# Mutations at the interface between a minibinder and TsaB

The starting design was a 79-residue minibinder that rested two helices and the loop between them on a largely helical face of bacterial TsaB, the dimerization subunit of the tRNA threonylcarbamoyltransferase complex. All structures and binding effects described here were inferred by computation, not observed.

Target sequence: MMRILAIETATWLASVAVADGERIVAERDQLTQGRHAAVLLPAIRDVLGSAGLTVRDLDLIGVSVGPGSFTGLRVGLSVAKTLGYAAGIRVVGVPTLEALAYAAPNDSASIVAALDARKGELYAAAFRREGGALRMVLEEQLVEAPVLLGKLPRPCTIIGDATETYGNWFREQLGSRVTVLPFPEWGPRARIVAQLAAARAQESESMPDEPRYLRPPEAQVHRAKVA

Starting design: SDEEEAEYLFELKLEFEEELSEIVEDNEEYRDLGKEAVDFLLEEFGDEFGDDDDDDDDGELSPREIFEIVLQVYREFFR

A model of the two together, with the target as the first chain:
């Protein structure tokens, strides 16, 4: 059976998990409060210890690749790739909003995965549940909350740390047409990253593992001038 | 300047190589792989390294922070 370490650090909730085949053997979720590196390595040690594994026992490392917190993503990817290089283990990237949407309750038909991108904006995508899988129906985007409101499927369930900032506002705007899941009780989870990484590893072709930054780094991108 | 940044990175790599050697001293394969990991991560994030306006919450990783992450991984899992 495939043994997977999964790492999720796109939000203030750091999540790590060890899977053995389809079974989650150990997991740990912890709020980082901006200290992703200080939280992540002890959490990995703890889940490997609880599973009775060393890094060399792993067959795969799954890591969420964004969008999300720049610091969190870079720390998570750096740790995952260092582990992969040191132990000779394949690293597979998983899109954060897809993994987040799969963490929503199974009876949610339309799911809006939304992360607080700060500056009045959200990283968001929407999905429809079709059987056991999710189909993206609103593409990943960086968007202001009022603009996103006009695009949401109705009814929908909103999941992600954006519910902390915007959840009351969405409830006021949509009433019973929205279910707003509380963060961090409902947030990105490494156990979902493990499942998606395993599925992606079975695909024989390219595996994206670059960060998905929907907001360009300020130092490297000049906005086109506005007339 | 580009020359000042290159000199800084060169000196930082020397510090890293010395610290890594102390951590994994009798395993040359881990040392080589650690150096490769740092080179890869610097290339992956190199155009995004911060300048004078770093913001801790905005998530820029300096080259030193990348080196420290790699060293911490080795201390925790590979010594």

The binder's third helix and tail set Val73, Phe77 and Phe78 into a hydrophobic patch that included target Leu41, Ile44, Val55 and Leu83. Its second helix ran along target Lys81 and Tyr85, while its acidic loop reached target Thr71, Arg74 and Arg118. Each candidate was made from, and compared with, the best design up to that point, termed the working design.

## F78E

F78E was expected to hurt binding severely. In the binder's tail, Phe78 had nestled among target Val55, Leu83, Ala86 and Ala87. Glutamate held none of these contacts, probably because a charge is poorly accommodated on a nonpolar surface, and the binder changed position. The mutation was discarded.

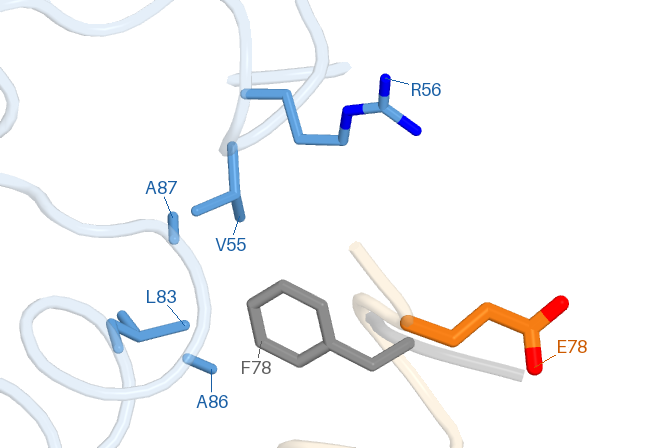
F78E near target Val55, Leu83, Ala86 and Ala87, with the old side chain gray, the new one orange and target residues blue. The close-ups each come from a single predicted structure, whose polar contacts are dashed; the description keeps to bonds found in a majority of the models.

## L33K

Predicted binding improved with L33K, which entered the working design. This second-helix position moved its contact from target Ala86 to Tyr85, where lysine's long aliphatic stem may lie against the ring while leaving its charge solvated. Elsewhere, binder Glu60 gained a hydrogen bond to the backbone of target Ala219, although binder Glu44 lost its salt bridge to target Lys81.

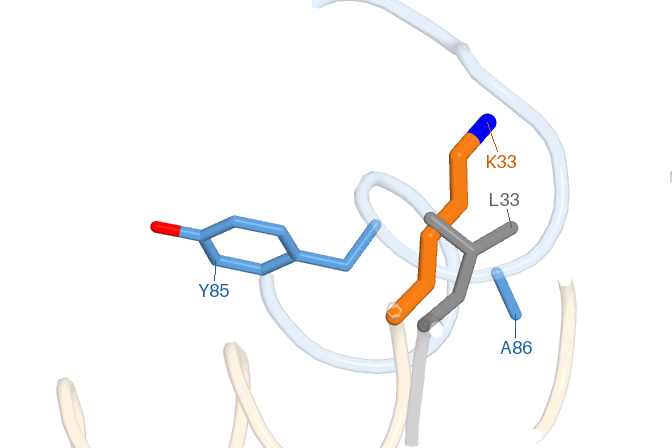
L33K beside target Tyr85 and Ala86.

## G46A and Q72A

Together, G46A and Q72A left predicted binding essentially unchanged and were not kept. Binder loop position 46 had no lasting partner on the target in either form, and position 72 in the third helix only grazed target Leu41 throughout.

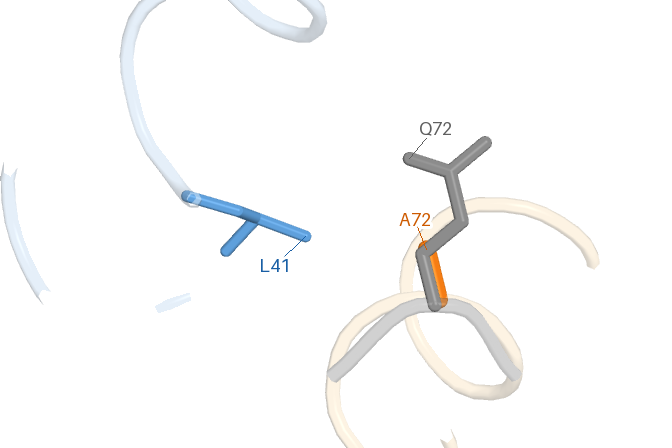
Q72A next to target Leu41.

## F40Q, F45L and F77L

The candidate carrying F40Q, F45L and F77L was expected to be a much weaker binder and was dropped. In the binder's second helix, Gln40 retained target Tyr85 but not Lys81, and Leu45 stayed on target Arg74 while trading Leu77 and Pro211 for Ser78. In its third helix, the new Leu77 no longer reached target Leu48 or Val55. The binder also moved. Removing three rings plausibly reduced the buried surface, but their separate costs could not be assigned.

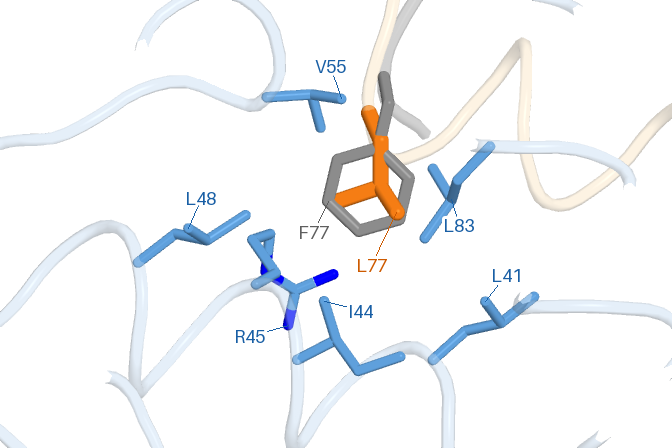
F77L among target Ile44, Arg45, Leu48, Val55 and Leu83.

## A37V and F40N

A37V with F40N was expected neither to help nor to hurt. On the second helix, binder Val37 added target Lys81 and Thr82 to alanine's contact with Tyr85, whereas binder Asn40 kept Tyr85 and gave up Lys81. Binder Glu44 recovered its salt bridge to that lysine. Gains and losses may have cancelled, and the working design stood.

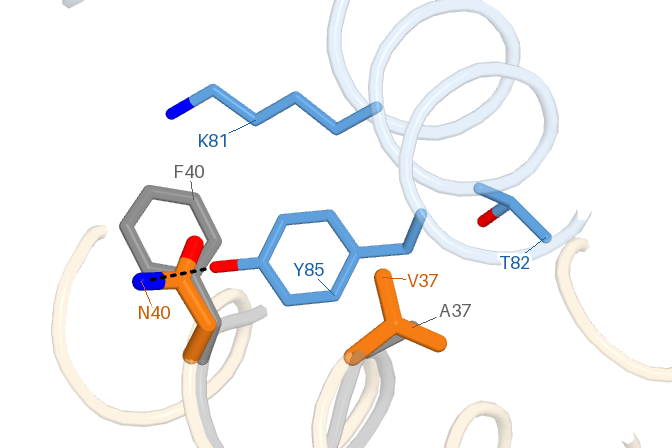
A37V and F40N facing target Lys81, Thr82 and Tyr85.

## E60K, Q72A and Y74F

The combination of E60K, Q72A and Y74F was expected to enhance affinity, and all three were carried forward. In the binder's loop, Lys60 lost glutamate's hydrogen bond to target Ala219 and only brushed target Thr71. In the third helix, binder Ala72 still skimmed target Leu41, and binder Phe74 lay against target Thr82 and Ala86 as tyrosine had.

The binder resettled, bringing its Lys33 onto target Ala86 and its Ala37 onto target Thr82, and separating its Asp58 from target Glu218. Closer packing and less charge repulsion may have contributed, but no single mutation could be credited.

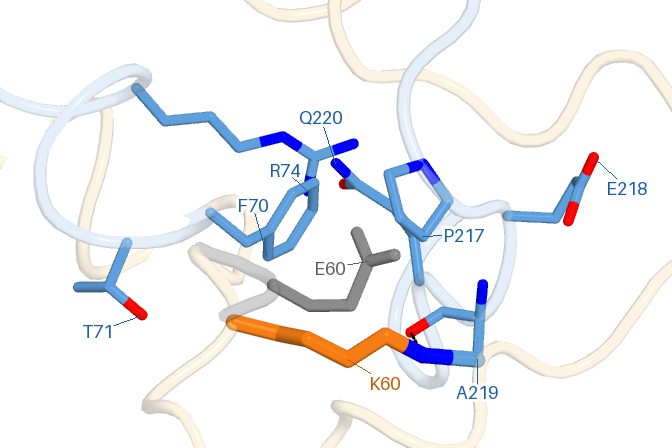
E60K with target Thr71, Arg74, Glu218 and Ala219.

## L42G, E43D and E44K

Predicted binding was reduced by L42G, E43D and E44K, so they were set aside. Binder positions 42 and 43 stayed clear of the target. Glu44 of the binder had lightly touched target Leu77 and Leu214, and its replacement formed a salt bridge with target Glu210 as the binder shifted. These contacts did not explain the loss, although glycine and aspartate both favor helices poorly and may have destabilized the second helix.

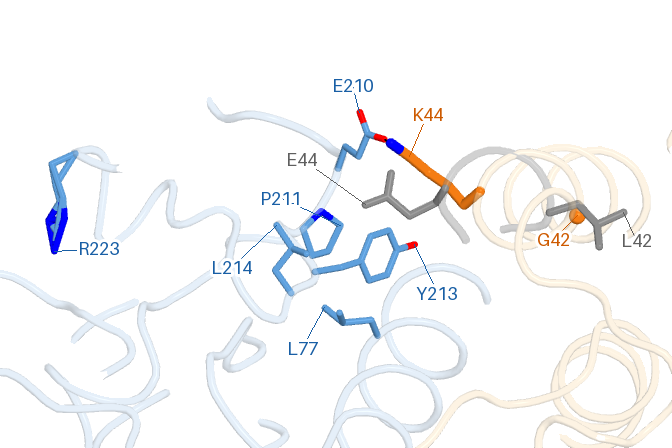
E44K and L42G with target Leu77, Glu210 and Leu214.

## D53T

D53T made no appreciable difference to predicted binding and was not retained. The binder's placement altered, but neither residue at this loop position engaged the target persistently.

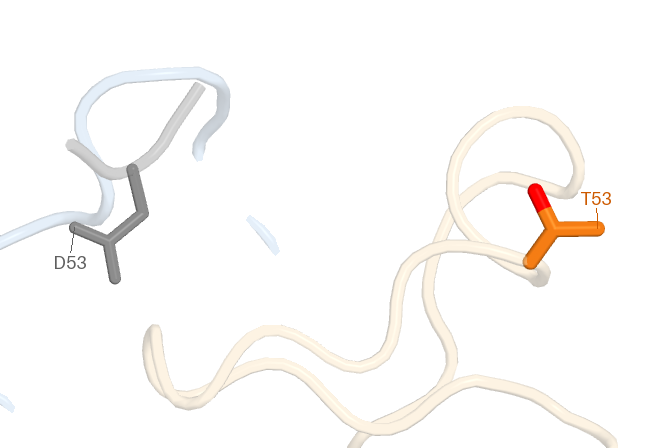
D53T, with the old binder laid onto the new pose and no target residue near enough to draw.

## D56N and D57H

With D56N and D57H, predicted binding was again about the same. Binder position 56 remained free of the target, and His57 lost the aspartate's marginal contact with target Arg118 as the binder moved. These loop charges appeared dispensable, and the working design was left as it was.

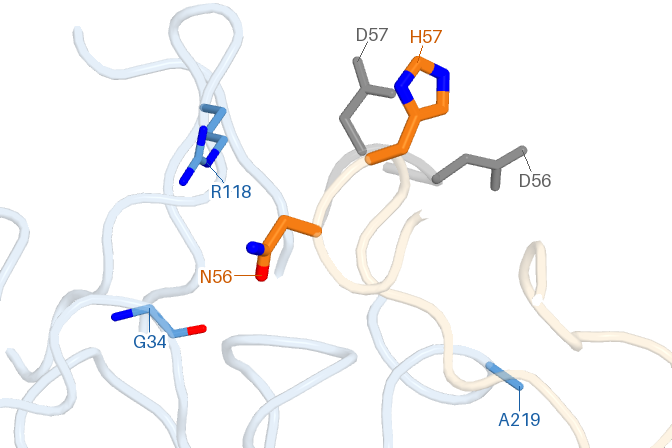
D57H and D56N with target Gly34, Arg118 and Ala219.

## F78W

F78W was expected to reduce affinity and was rejected. Binder Trp78 made a backbone-mediated hydrogen bond with target Arg56, but it abandoned phenylalanine's seat on target Val55, Leu83, Ala86 and Ala87, and the binder was displaced. Taken with F78E, this suggested that the site favored a nonpolar side chain of limited size.

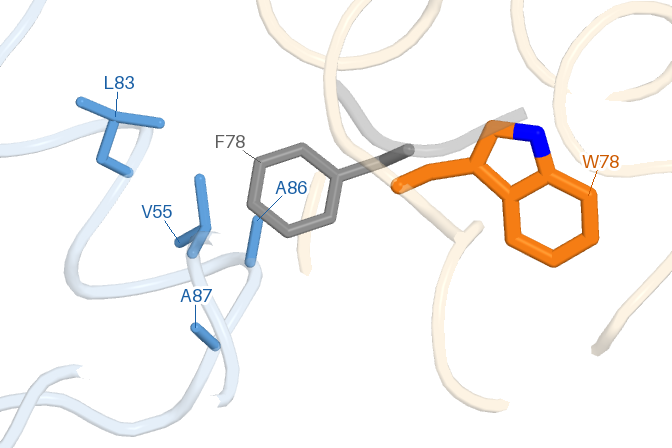
F78W by target Val55, Leu83, Ala86 and Ala87.

## A37V and F40D

Pairing A37V with F40D gave a candidate expected to be a stronger binder, and it became the working design. Binder Val37 reached target Lys81 in addition to Thr82 and Tyr85. Where binder Phe40 had simply leaned on Lys81 and Tyr85, Asp40 formed a salt bridge with the lysine and a hydrogen bond with the tyrosine, against which it still lay. Binder Glu44 also paired with Lys81, and binder Phe45 and Glu48 gained backbone-mediated hydrogen bonds with target Arg74, although the third helix lost some packing.

The contrast with the neutral A37V and F40N pair pointed to a benefit from negative charge at position 40. The working design had changed in between, however, so the comparison did not isolate that effect.

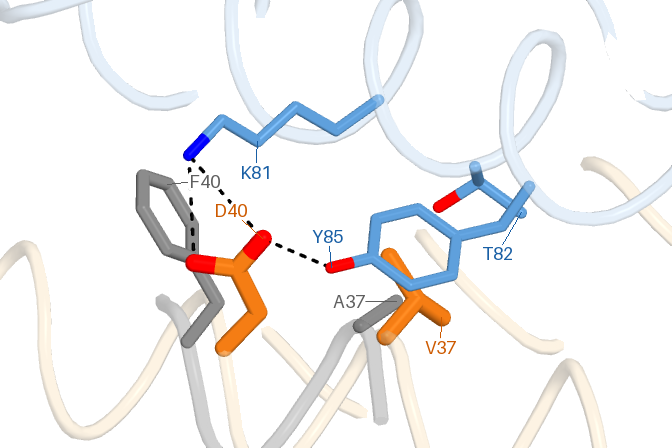
F40D and A37V opposite target Lys81, Thr82 and Tyr85.

## F49M

F49M was expected to leave affinity much as it was and was not adopted. The loop residue Phe49 had made only glancing contact with target Arg74, and methionine held none. The hydrogen bond between binder Phe45 and that arginine also disappeared, at no evident cost.

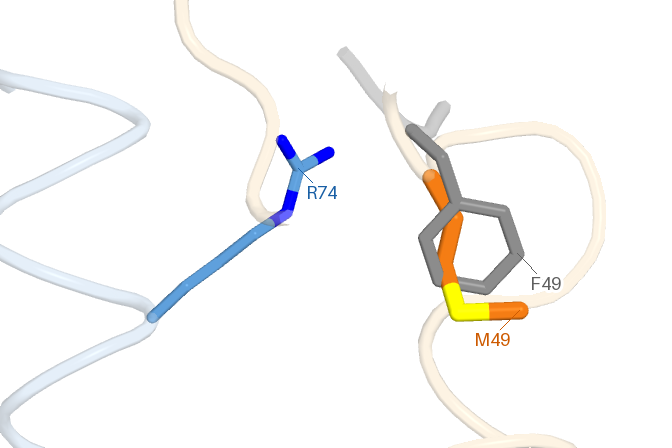
F49M near target Arg74.

## V73F

Predicted binding was effectively unchanged by V73F, so valine remained. In the third helix, binder Phe73 kept target Leu41, Val79 and Leu83 and exchanged Thr82 for Ile44. The patch seemed to have room for a larger hydrophobic residue, though neither the ring nor new contacts elsewhere brought a net gain.

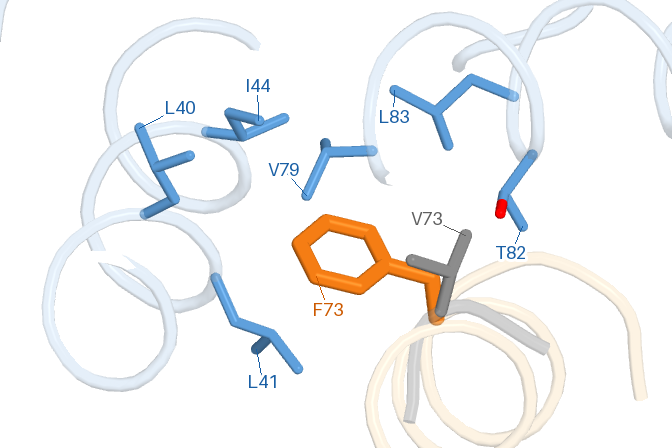
V73F amid target Leu41, Ile44, Val79, Thr82 and Leu83.

## F74L and F77Y

F74L and F77Y together were expected to reduce affinity sharply and were discarded. Binder Leu74 retained target Thr82 but lost Ala86. Binder Tyr77 touched only target Val55, whereas phenylalanine had also covered Ile44, Arg45 and Leu83. The cost of burying a hydroxyl may have driven the ring from its place, but the smaller residue at position 74 could also have contributed.

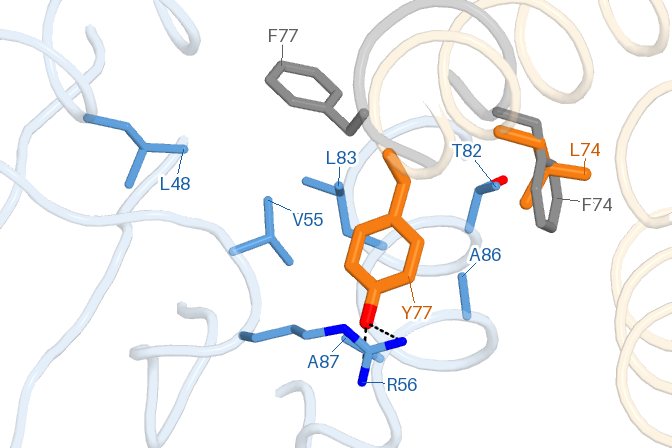
F77Y and F74L with target Val55, Thr82, Leu83 and Ala86.

## L41I, D56P and F74Y

The candidate with L41I, D56P and F74Y was expected to bind about as well as the working design and did not replace it. Binder Ile41 preserved leucine's contacts with target Ser78 and Lys81, and loop position 56 stayed unengaged. Binder Tyr74 kept target Thr82 and Ala86, although binder Lys33 lost the latter. Either aromatic residue thus appeared acceptable at position 74.

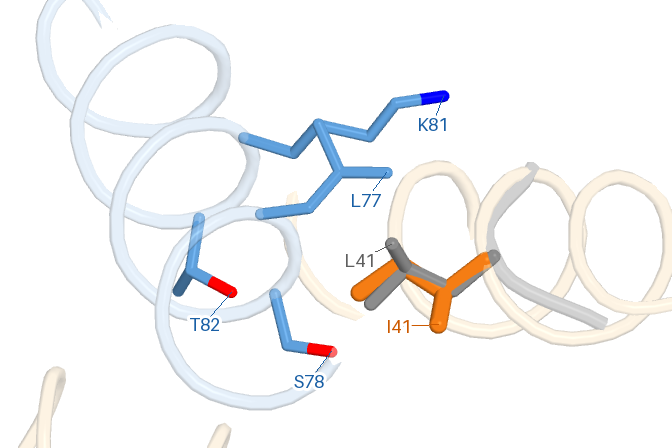
L41I alongside target Leu77, Ser78, Lys81 and Thr82.

## D47E

D47E had no clear effect on predicted binding and was not kept. It conserved the charge of a binder loop position that made no sustained contact with the target in either form.

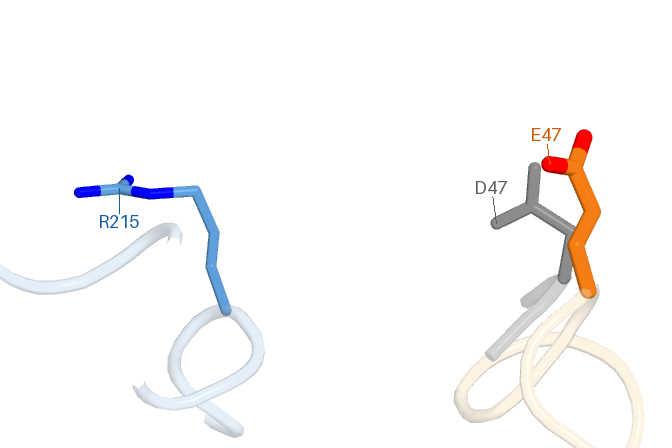
D47E with target Arg215.

## D57A, G59K and V73A

D57A, G59K and V73A were jointly expected to hurt binding and were not carried forward. In the binder's loop, Ala57 gained a backbone-mediated hydrogen bond with target Thr71, while Lys59 lost glycine's backbone-to-backbone bond with that threonine but gained a hydrogen bond with target Arg74. Binder Ala73 fell short of target Leu41 and Val79, which valine had reached. The binder also moved, breaking the bond between its Tyr30 and target Arg56. An underfilled hydrophobic patch was a plausible cause, though inseparable from the loop mutations.

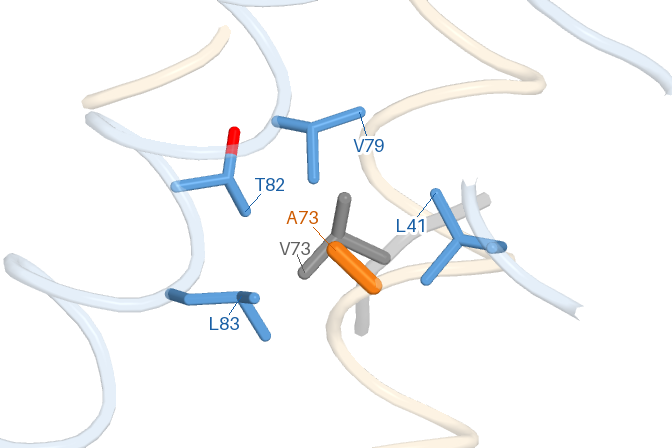
V73A with target Leu41, Val79, Thr82 and Leu83.

## The final design

The best design overall combined L33K, A37V, F40D, E60K, Q72A and Y74F. It was expected to be a much stronger binder than the starting design, and its interface was predicted with confidence.

Final design: SDEEEAEYLFELKLEFEEELSEIVEDNEEYRDKGKEVVDDLLEEFGDEFGDDDDDDDDGKLSPREIFEIVLAVFREFFR

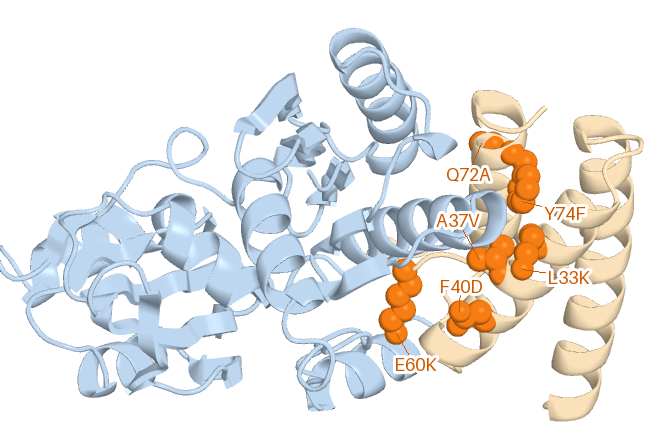
The whole final complex, with the target pale blue, the binder pale orange and side chains that differ from the start as orange spheres.

## What the predictions favored

The predictions favored a binder that filled the target's hydrophobic patch, from Leu41 and Ile44 to Val55, Leu83 and Ala86. Phenylalanine was preferred at binder positions 77 and 78, with valine or phenylalanine at 73 and phenylalanine or tyrosine at 74. Along target Lys81 and Tyr85, they favored mixed chemistry on the binder: lysine at 33, valine at 37, leucine or isoleucine at 41, and carboxylates at 40 and 44 facing the target lysine. Binder Phe45, Gly59 and Leu61 held the region around target Thr71 and Arg74, while loop positions 46, 47, 49, 53 and 56 tolerated the substitutions tried.

The clearest thing to avoid was a negative charge or a bulkier ring at binder position 78. Predicted binding also fell in candidates that shrank or hydroxylated Phe77, trimmed positions 73 or 74, or placed glycine in the second helix, although each of those mutations was tested only alongside others.